Target, a holo-[acyl-carrier-protein] synthase from Actinomycetes: MSGTAIRVGVDLVPLTRVQAMTDAGDDARLHRMLTPAEIALSRFPSGWDLHGVAGRLAAKEAVFKLLHVPGRPLPWQSIEILKSPGEWPCVRLSGPAHRWAADAGIEAVDVSISHEELFAVAVAATAAARPGHPHMPTHAHAHTHKSVPVPVHTHTHTNPHMHPHKEETHAEHHLVQP

Starting design, a minibinder of 65 residues: MKKVEFDEDTMEAFKEELTDEEYELYKKLIKEKMPTYKNPYDLWEISQGVFDAKDEAVKEVKRRR

The two are predicted to dock like this:
Amino acid sequence: MSGTAIRVGVDLVPLTRVQAMTDAGDDARLHRMLTPAEIALSRFPSGWDLHGVAGRLAAKEAVFKLLHVPGRPLPWQSIEILKSPGEWPCVRLSGPAHRWAADAGIEAVDVSISHEELFAVAVAATAAARPGHPHMPTHAHAHTHKSVPVPVHTHTHTNPHMHPHKEETHAEHHLVQP
Amino acid sequence: MKKVEFDEDTMEAFKEELTDEEYELYKKLIKEKMPTYKNPYDLWEISQGVFDAKDEAVKEVKRRR
Repeated sequence: MSGTAIRVGVDLVPLTRVQAMTDAGDDARLHRMLTPAEIALSRFPSGWDLHGVAGRLAAKEAVFKLLHVPGRPLPWQSIEILKSPGEWPCVRLSGPAHRWAADAGIEAVDVSISHEELFAVAVAATAAARPGHPHMPTHAHAHTHKSVPVPVHTHTHTNPHMHPHKEETHAEHHLVQP
Repeated sequence: MKKVEFDEDTMEAFKEELTDEEYELYKKLIKEKMPTYKNPYDLWEISQGVFDAKDEAVKEVKRRR
């Protein structure tokens, strides 16, 4: 098993799919697919943030693809798409998603999400764990600078195991924004 | 169309979302429905039959009470 192999996944989610899940007051499936933390990030007083939800769903599907477990359903809540303090998306894996990632030697996963009027797209990639970054569970070991998914930059690379030491390289940038 | 593949680890992944009674019924429903999909990497397609089985199990247990 190689901790340096790179895997990628990509997915698109049409906004009409999200709209259909909110129509007629039937959003029960969104509540089963999103954790409370994700709902707090996706729901406004005026209603659901349809683009935000579409992006999270696309990101979850992109992550699923890189786990290489075709045909095996996975609880959507076991792949959380959260926000860092700098406003970029972060991935947290739990339960079976965490176990399957660990079995594959995946230490961390990063995502990037983009939106257009009709759909969202997300790309997910494997990354090396950073000091203080759990591969993904939200157990006690949270990143203070978290996946640094600083803007930005990269988080995915085929490093040697010497800790690529990206900790201090938060070159912030601007790729952070959509 | 291909069947959704379930193994014990995958079945147990959904256990925390359901009560014991709901979970046992959910397992039976998945075996009866035999969900299908075209793209084995498309979690949305794979999940639709799962959602239906979970919703049905919750509704049926509620009706029994």

The site on the target combined a hydrophobic patch (M21, M33, F64 and W76), several arginines (R17, R29 and R32) and a proline-rich loop running from P70 to P75. The binder laid its second helix across the patch and reached the target's loop with loops of its own.

At each step, a script made one mutation in the current lead, meaning the best design so far. All structures and binding outcomes here are computer predictions, not measurements.

## Step 1: K54Q

Following K54Q, predicted binding to the target was enhanced. On the binder's second helix, K54 had held a positive charge close to the target's R32, which is also positive. Glutamine removed that charge and formed a hydrogen bond with the arginine. A neutral amide can accept a hydrogen bond from arginine without repelling it, which probably explains the gain. This design became the current lead.

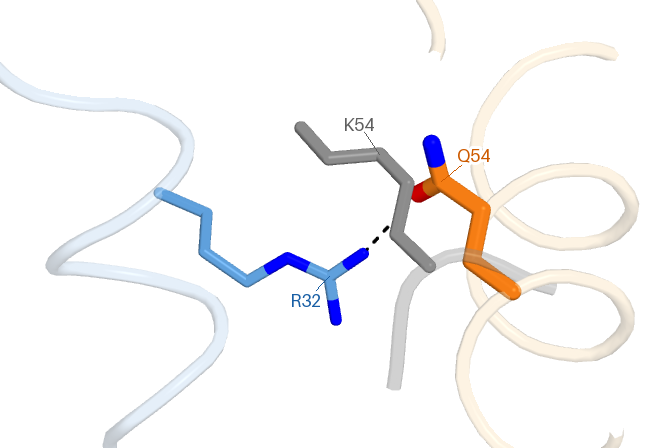
K54Q beside the target's R32, with the old side chain in gray, the new one in orange and target residues in blue. Only one of the repeated predictions is pictured each time, with dashes for its possible hydrogen bonds; a bond that most other predictions lack is treated as absent in the text.

## Step 2: D52E

Carrying D52E, the binder was predicted to bind about as well as the current lead. D52, on the same helix, had made a salt bridge with the target's R29, whereas the longer glutamate only grazed it. Losing the bridge cost little, perhaps because the charge stayed nearby and the binder's D55 also paired with R29. The lead kept D52.

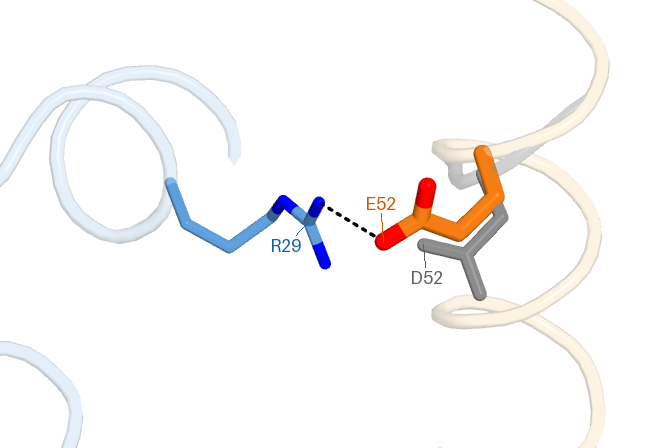
D52E shown with the target's R29.

## Step 3: F51L

For binding to the target, F51L was predicted to be beneficial. The phenylalanine, in the second helix, had rested against the target's R29, R32 and M33. Leucine kept R29 and M33 but let go of R32. Farther away, the binder's E5 gained a backbone hydrogen bond and packing with the target's G71, plus a salt bridge to R72, while the binder's P40 lost its backbone bond to G71.

The smaller hydrophobic side chain may have let the helix settle more comfortably, though the contacts don't single out a cause. The new lead carried K54Q+F51L.

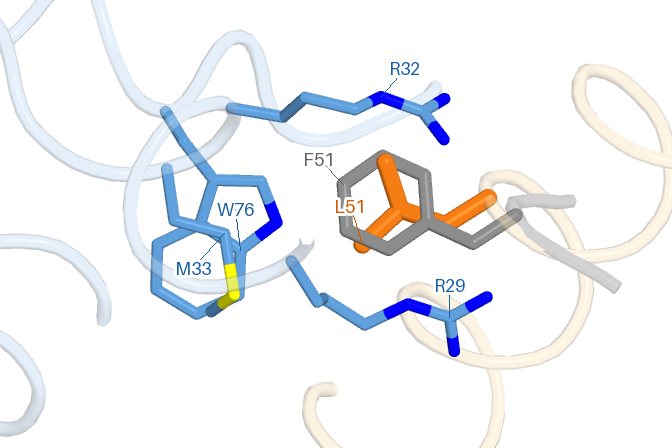
F51L among the target's R29, R32, M33 and W76.

## Step 4: D55E

Following D55E, computed binding was sharply reduced. From the second helix, D55 had formed salt bridges with the target's R29 and R32. Glutamate held only R29, and the binder's E5 lost its hold on the target's loop. Since the charge was unchanged, reach seems to have mattered: the shorter aspartate apparently put its carboxylate where both arginines could share it. D55 stayed.

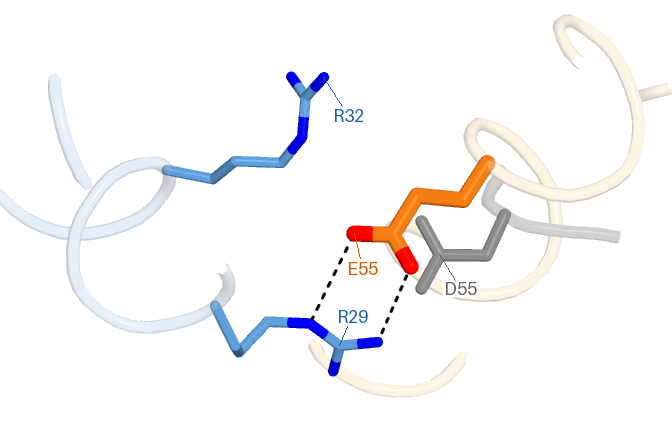
D55E with the target's R29 and R32.

## Step 5: D7E

Carrying D7E, the binder was expected to bind much like the current lead. D7, in the binder's N-terminal loop, had been lying against the target's P73. Glutamate kept that contact, touched the target's W100 and made a salt bridge with R72. The additions brought no clear gain, possibly because pinning down a flexible side chain costs about as much as it returns. The mutation was not kept.

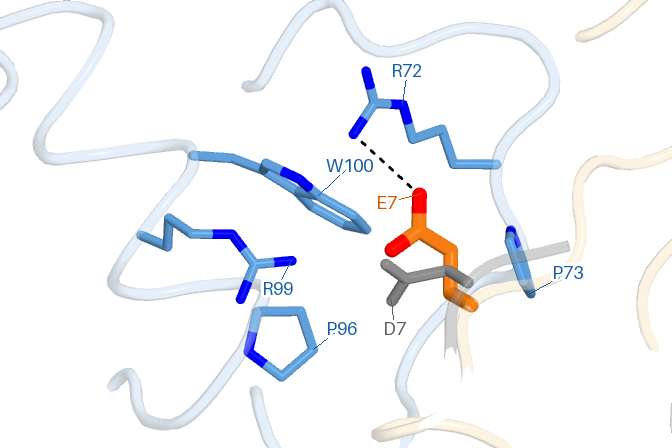
D7E near the target's R72, P73 and W100.

## Step 6: D7S

For binding to the target, D7S was very harmful in the prediction. Where aspartate had touched the target's P73, serine found no lasting partner, and the nearby binder residue E5 came away from the target's G71 and R72. Together with the tolerated glutamate, this suggests that the position needed an acid near R72, enough length to reach P73, or both. The lead retained D7.

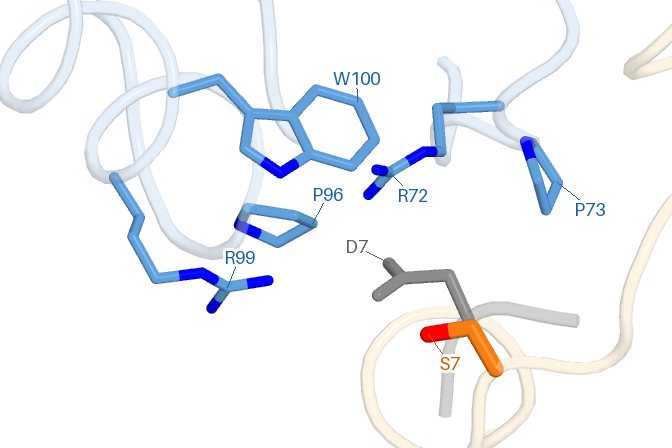
D7S beside the target's R72 and P73.

## Step 7: E5L

Following E5L, predicted binding was essentially unaltered. Leucine at this binder loop position gave up the glutamate's salt bridge with the target's R72, but preserved the packing and backbone hydrogen bond with G71. A backbone bond doesn't require a particular side chain, and the salt bridge appears to have been dispensable. E5 remained in the lead.

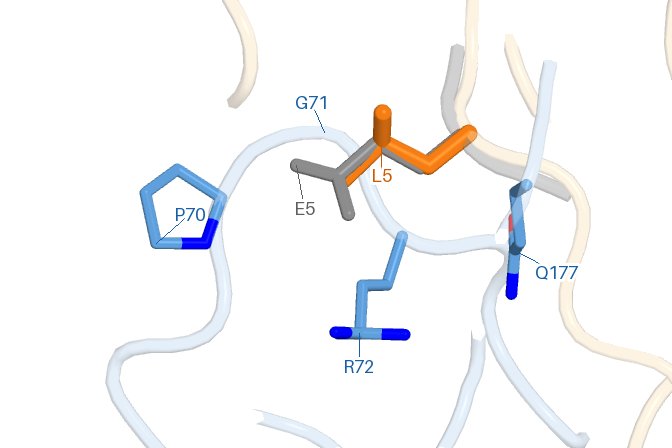
E5L alongside the target's P70, G71 and R72.

## Step 8: S47W

Carrying S47W, the binder was predicted to bind far worse than the current lead. S47 had sat in the second helix directly against the target's W76. Tryptophan touched W76 and also M33, but the binder's Q48 lost its hydrogen bond to the target's R29, and E5 lost its salt bridge. The large ring probably crowded a spot where the helix needed to lie close, so the serine stayed.

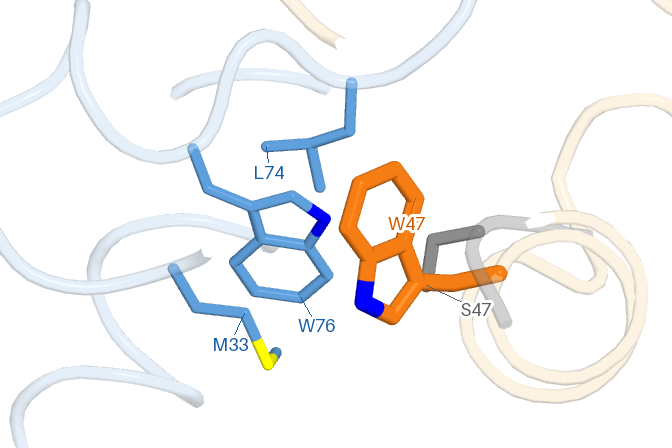
S47W with the target's M33, L74 and W76.

## Step 9: L43M

For binding to the target, L43M was computed to be harmful. Near the start of the second helix, L43 had nestled against the target's E61, F64, K65 and L74. Methionine exchanged K65 for W76, and the binder's Y41 also lost touch with K65. Both side chains are hydrophobic, so compact, branched leucine may simply have fitted better than flexible methionine. The lead kept L43.

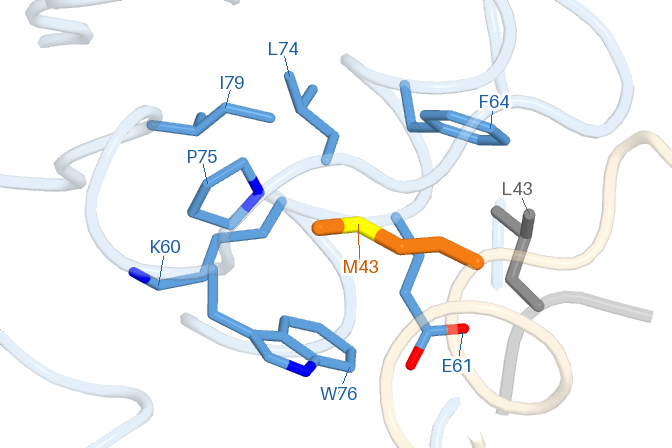
L43M among the target's E61, F64, L74 and W76.

## Step 10: Q54K

Following Q54K, modelled binding was greatly reduced. Restoring the original lysine replaced the hydrogen bond to the target's R32 with mere packing against it. The whole binder also shifted on the target, and its E5 left the target's loop. This agreed with the first step: a positive charge beside R32 seems to be poorly tolerated. Q54 was retained.

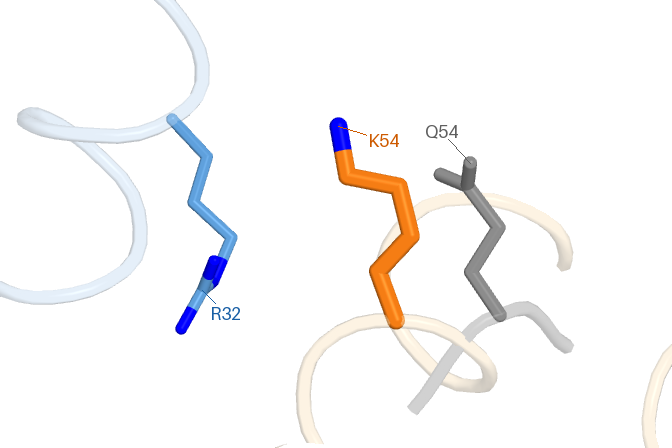
Q54K next to the target's R32.

## Step 11: D55Y

Carrying D55Y, the binder was expected to bind much more weakly than the current lead. Tyrosine leaned on the target's R32 but could not reproduce the aspartate's salt bridges with R29 and R32. The neighbouring binder residue Q54 lost its hydrogen bond to R32 as well. Aromatic rings can pair well with arginine, but here a ring was apparently a poor substitute for a short acid. The mutation was dropped.

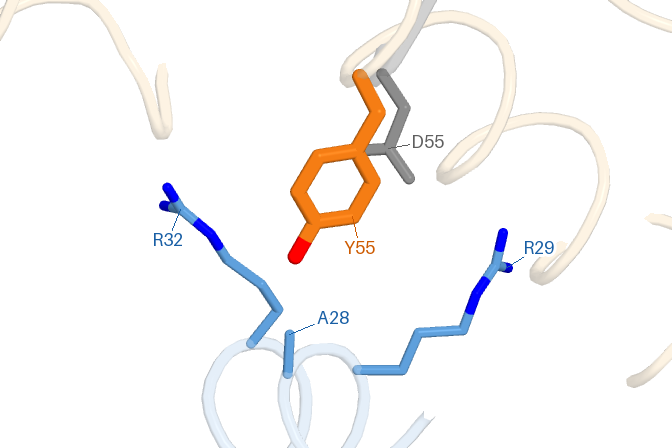
D55Y with the target's A28, R29 and R32.

## Step 12: D55Q

For binding to the target, D55Q was predicted to be strongly harmful. The aspartate's salt bridges to the target's R29 and R32 gave way to a faint brush with R32, and the binder's E5 again lost its contacts. Glutamate had kept the charge but added length, while tyrosine and glutamine were both larger and neutral. All fared badly, implying that this position needed negative charge at aspartate's reach. D55 stayed in place.

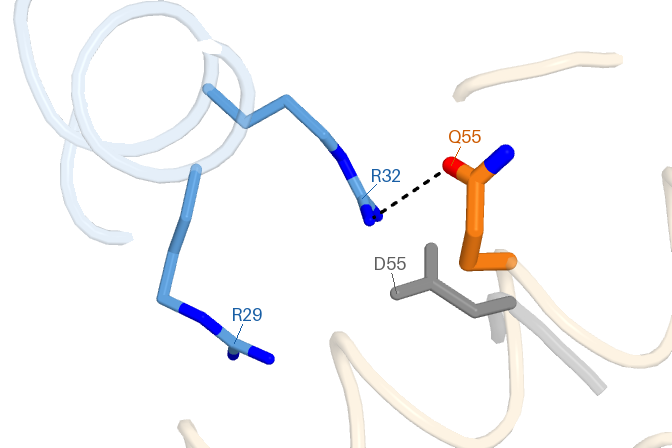
D55Q beside the target's R29 and R32.

## Step 13: Q54E

Following Q54E, predicted binding was reduced. Glutamate turned the hydrogen bond with the target's R32 into a salt bridge, while the binder's E5 slipped off the target's loop. The new bridge looks attractive, so the local contact doesn't explain the decline. One possibility is that another acid beside the binder's D55 competed for R32. Neutral glutamine had now outperformed both a positive and a negative side chain, and it stayed.

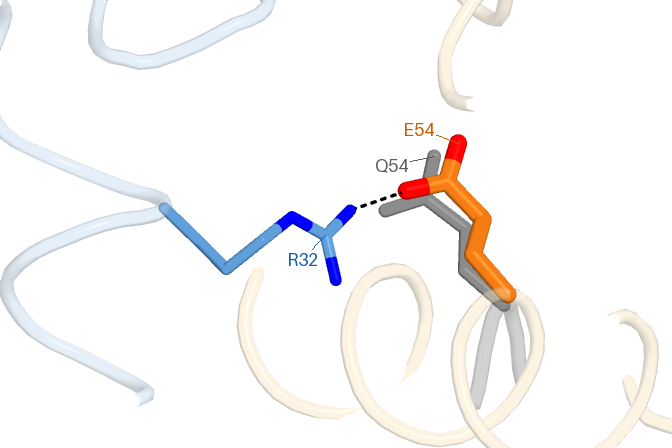
Q54E shown with the target's R32.

## Step 14: W44D

Carrying W44D, the binder was computed to bind far worse than the current lead. W44, in the second helix, had spread across the target's R17, M21, M33 and W76. Aspartate made a salt bridge with R17, but abandoned the hydrophobic packing and brought a negative charge close to the target's acidic D11 and E61. Lost packing and repulsion probably both contributed, and the lead kept W44.

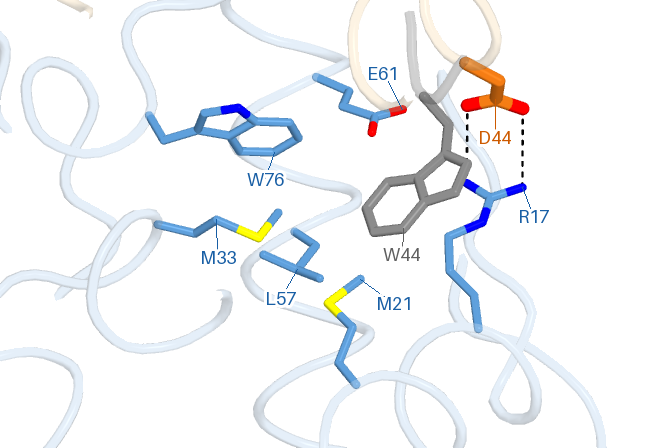
W44D among the target's R17, M21, M33, E61 and W76.

## Step 15: L43K

For binding to the target, L43K was very damaging in the prediction. Lysine still touched the target's F64 and K65, but lost leucine's contacts with E61 and L74 and formed no salt bridge with E61. An unpaired charge against a largely hydrophobic surface is likely to be costly. That fits lysine's large penalty and uncharged methionine's smaller one. L43 remained.

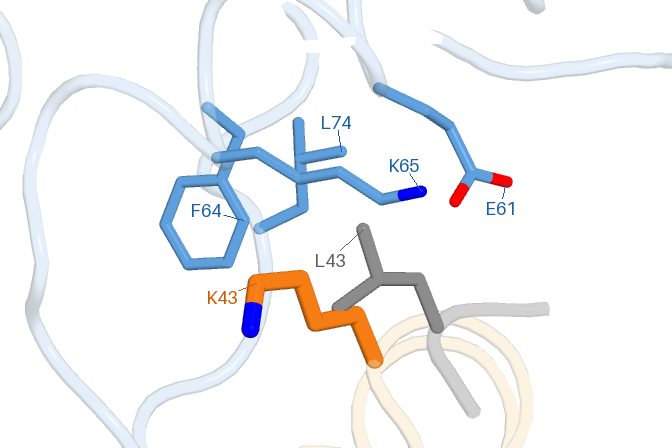
L43K with the target's E61, F64, K65 and L74.

## Step 16: I46L

Following I46L, predicted binding was enhanced. In the current lead, I46 on the second helix had no consistent contact with the target. Leucine packed against the target's F64, G71 and P73, as isoleucine had in the starting design. Leucine branches farther from the backbone, which may have helped it reach this surface, and it generally suits helices better.

Elsewhere, the binder's T10 picked up the target's P96 and W100, and the binder's P40 regained its backbone hydrogen bond with G71. E5 lost its contacts here too, so their loss alone is unlikely to explain the earlier declines. The lead became K54Q+F51L+I46L.

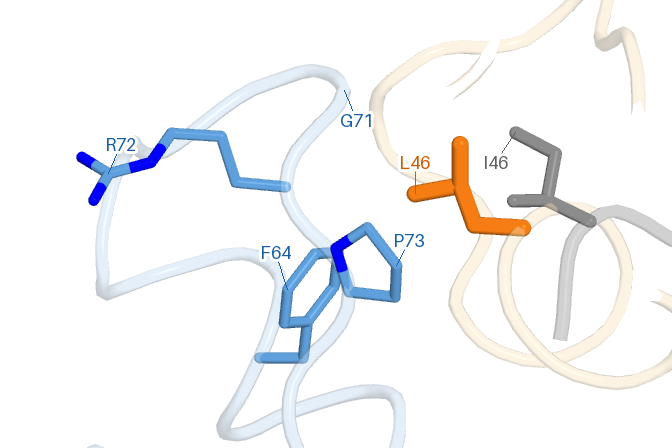
I46L beside the target's F64, G71, R72 and P73.

## Step 17: F14S

Carrying F14S, the binder was predicted to bind worse than the current lead. F14, in a binder loop, had been resting on the target's R32, and serine made no stable contact in its place. The ring probably offered the arginine a useful flat surface, and may also have supported the binder's own fold. F14 was kept.

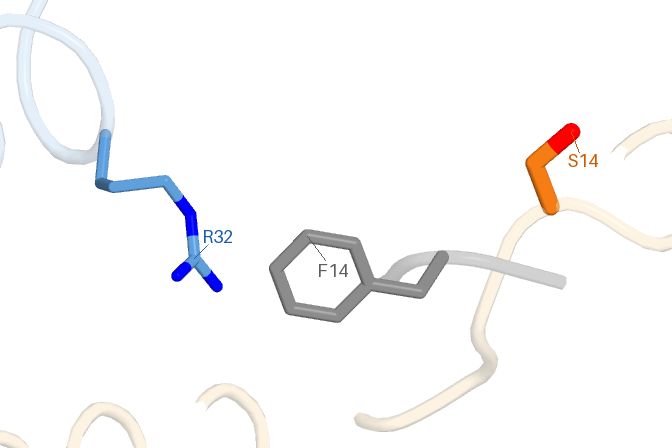
F14S near the target's R32.

## Step 18: P40M

For binding to the target, P40M was predicted to be highly detrimental. Just before the second helix, P40 had packed against the target's P70 and made a backbone hydrogen bond with G71. Methionine kept P70 and reached F64, but the hydrogen bond disappeared. The binder's Y41 also left the target's P70, and its T10 left P96 and W100. New contacts from the binder's E5, D7 and D9 did not compensate. Proline's rigidity probably held this loop in a useful shape, and the lead kept it.

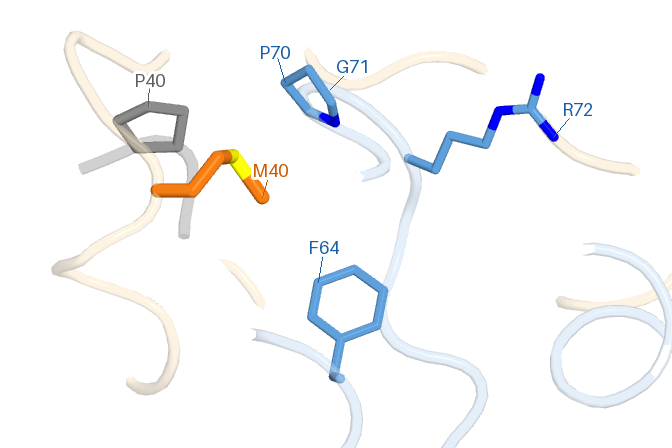
P40M with the target's F64, P70, G71 and R72.

## The final design

The best design overall carried K54Q+F51L+I46L. It was predicted to bind far better than the starting design, with a confidently modelled interface.

Final sequence: MKKVEFDEDTMEAFKEELTDEEYELYKKLIKEKMPTYKNPYDLWELSQGVLDAQDEAVKEVKRRR

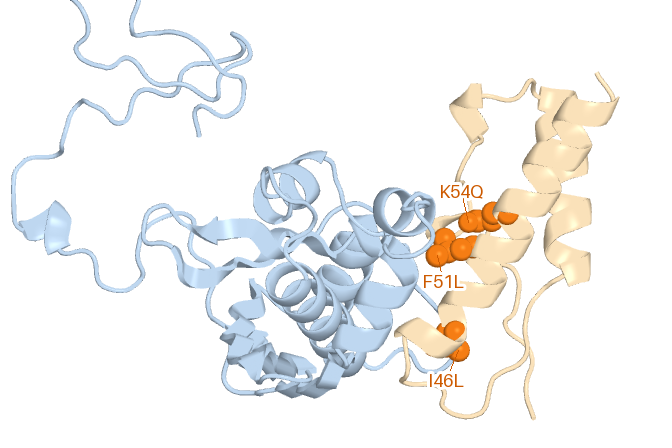
The whole final complex, with the target in pale blue, the binder in pale orange and the side chains that differ from the start as orange spheres.

## What this target wants

Over the hydrophobic patch, the predictions favored a binder helix with well-fitted side chains: a broad tryptophan at 44, leucines at 43, 46 and 51, and a small serine at 47 against the target's W76. They disfavored charge at 43 or 44, a flexible methionine at 43 and a bulky ring at 47.

At the target's R29 and R32, they favored a short aspartate at binder position 55 to engage both arginines, with a neutral glutamine beside it at 54 and a phenylalanine at 14 resting on R32. Larger residues at 55 and either charge at 54 were predicted to weaken binding, while 52 accepted either acid.

Along the target's P70 to P75 loop, the predictions favored proline at binder position 40 and an acid rather than serine at 7, while position 5 tolerated leucine. Throughout, shape and placement appeared to matter more than adding salt bridges, since new ones at binder positions 7, 44 and 54 brought no predicted gain.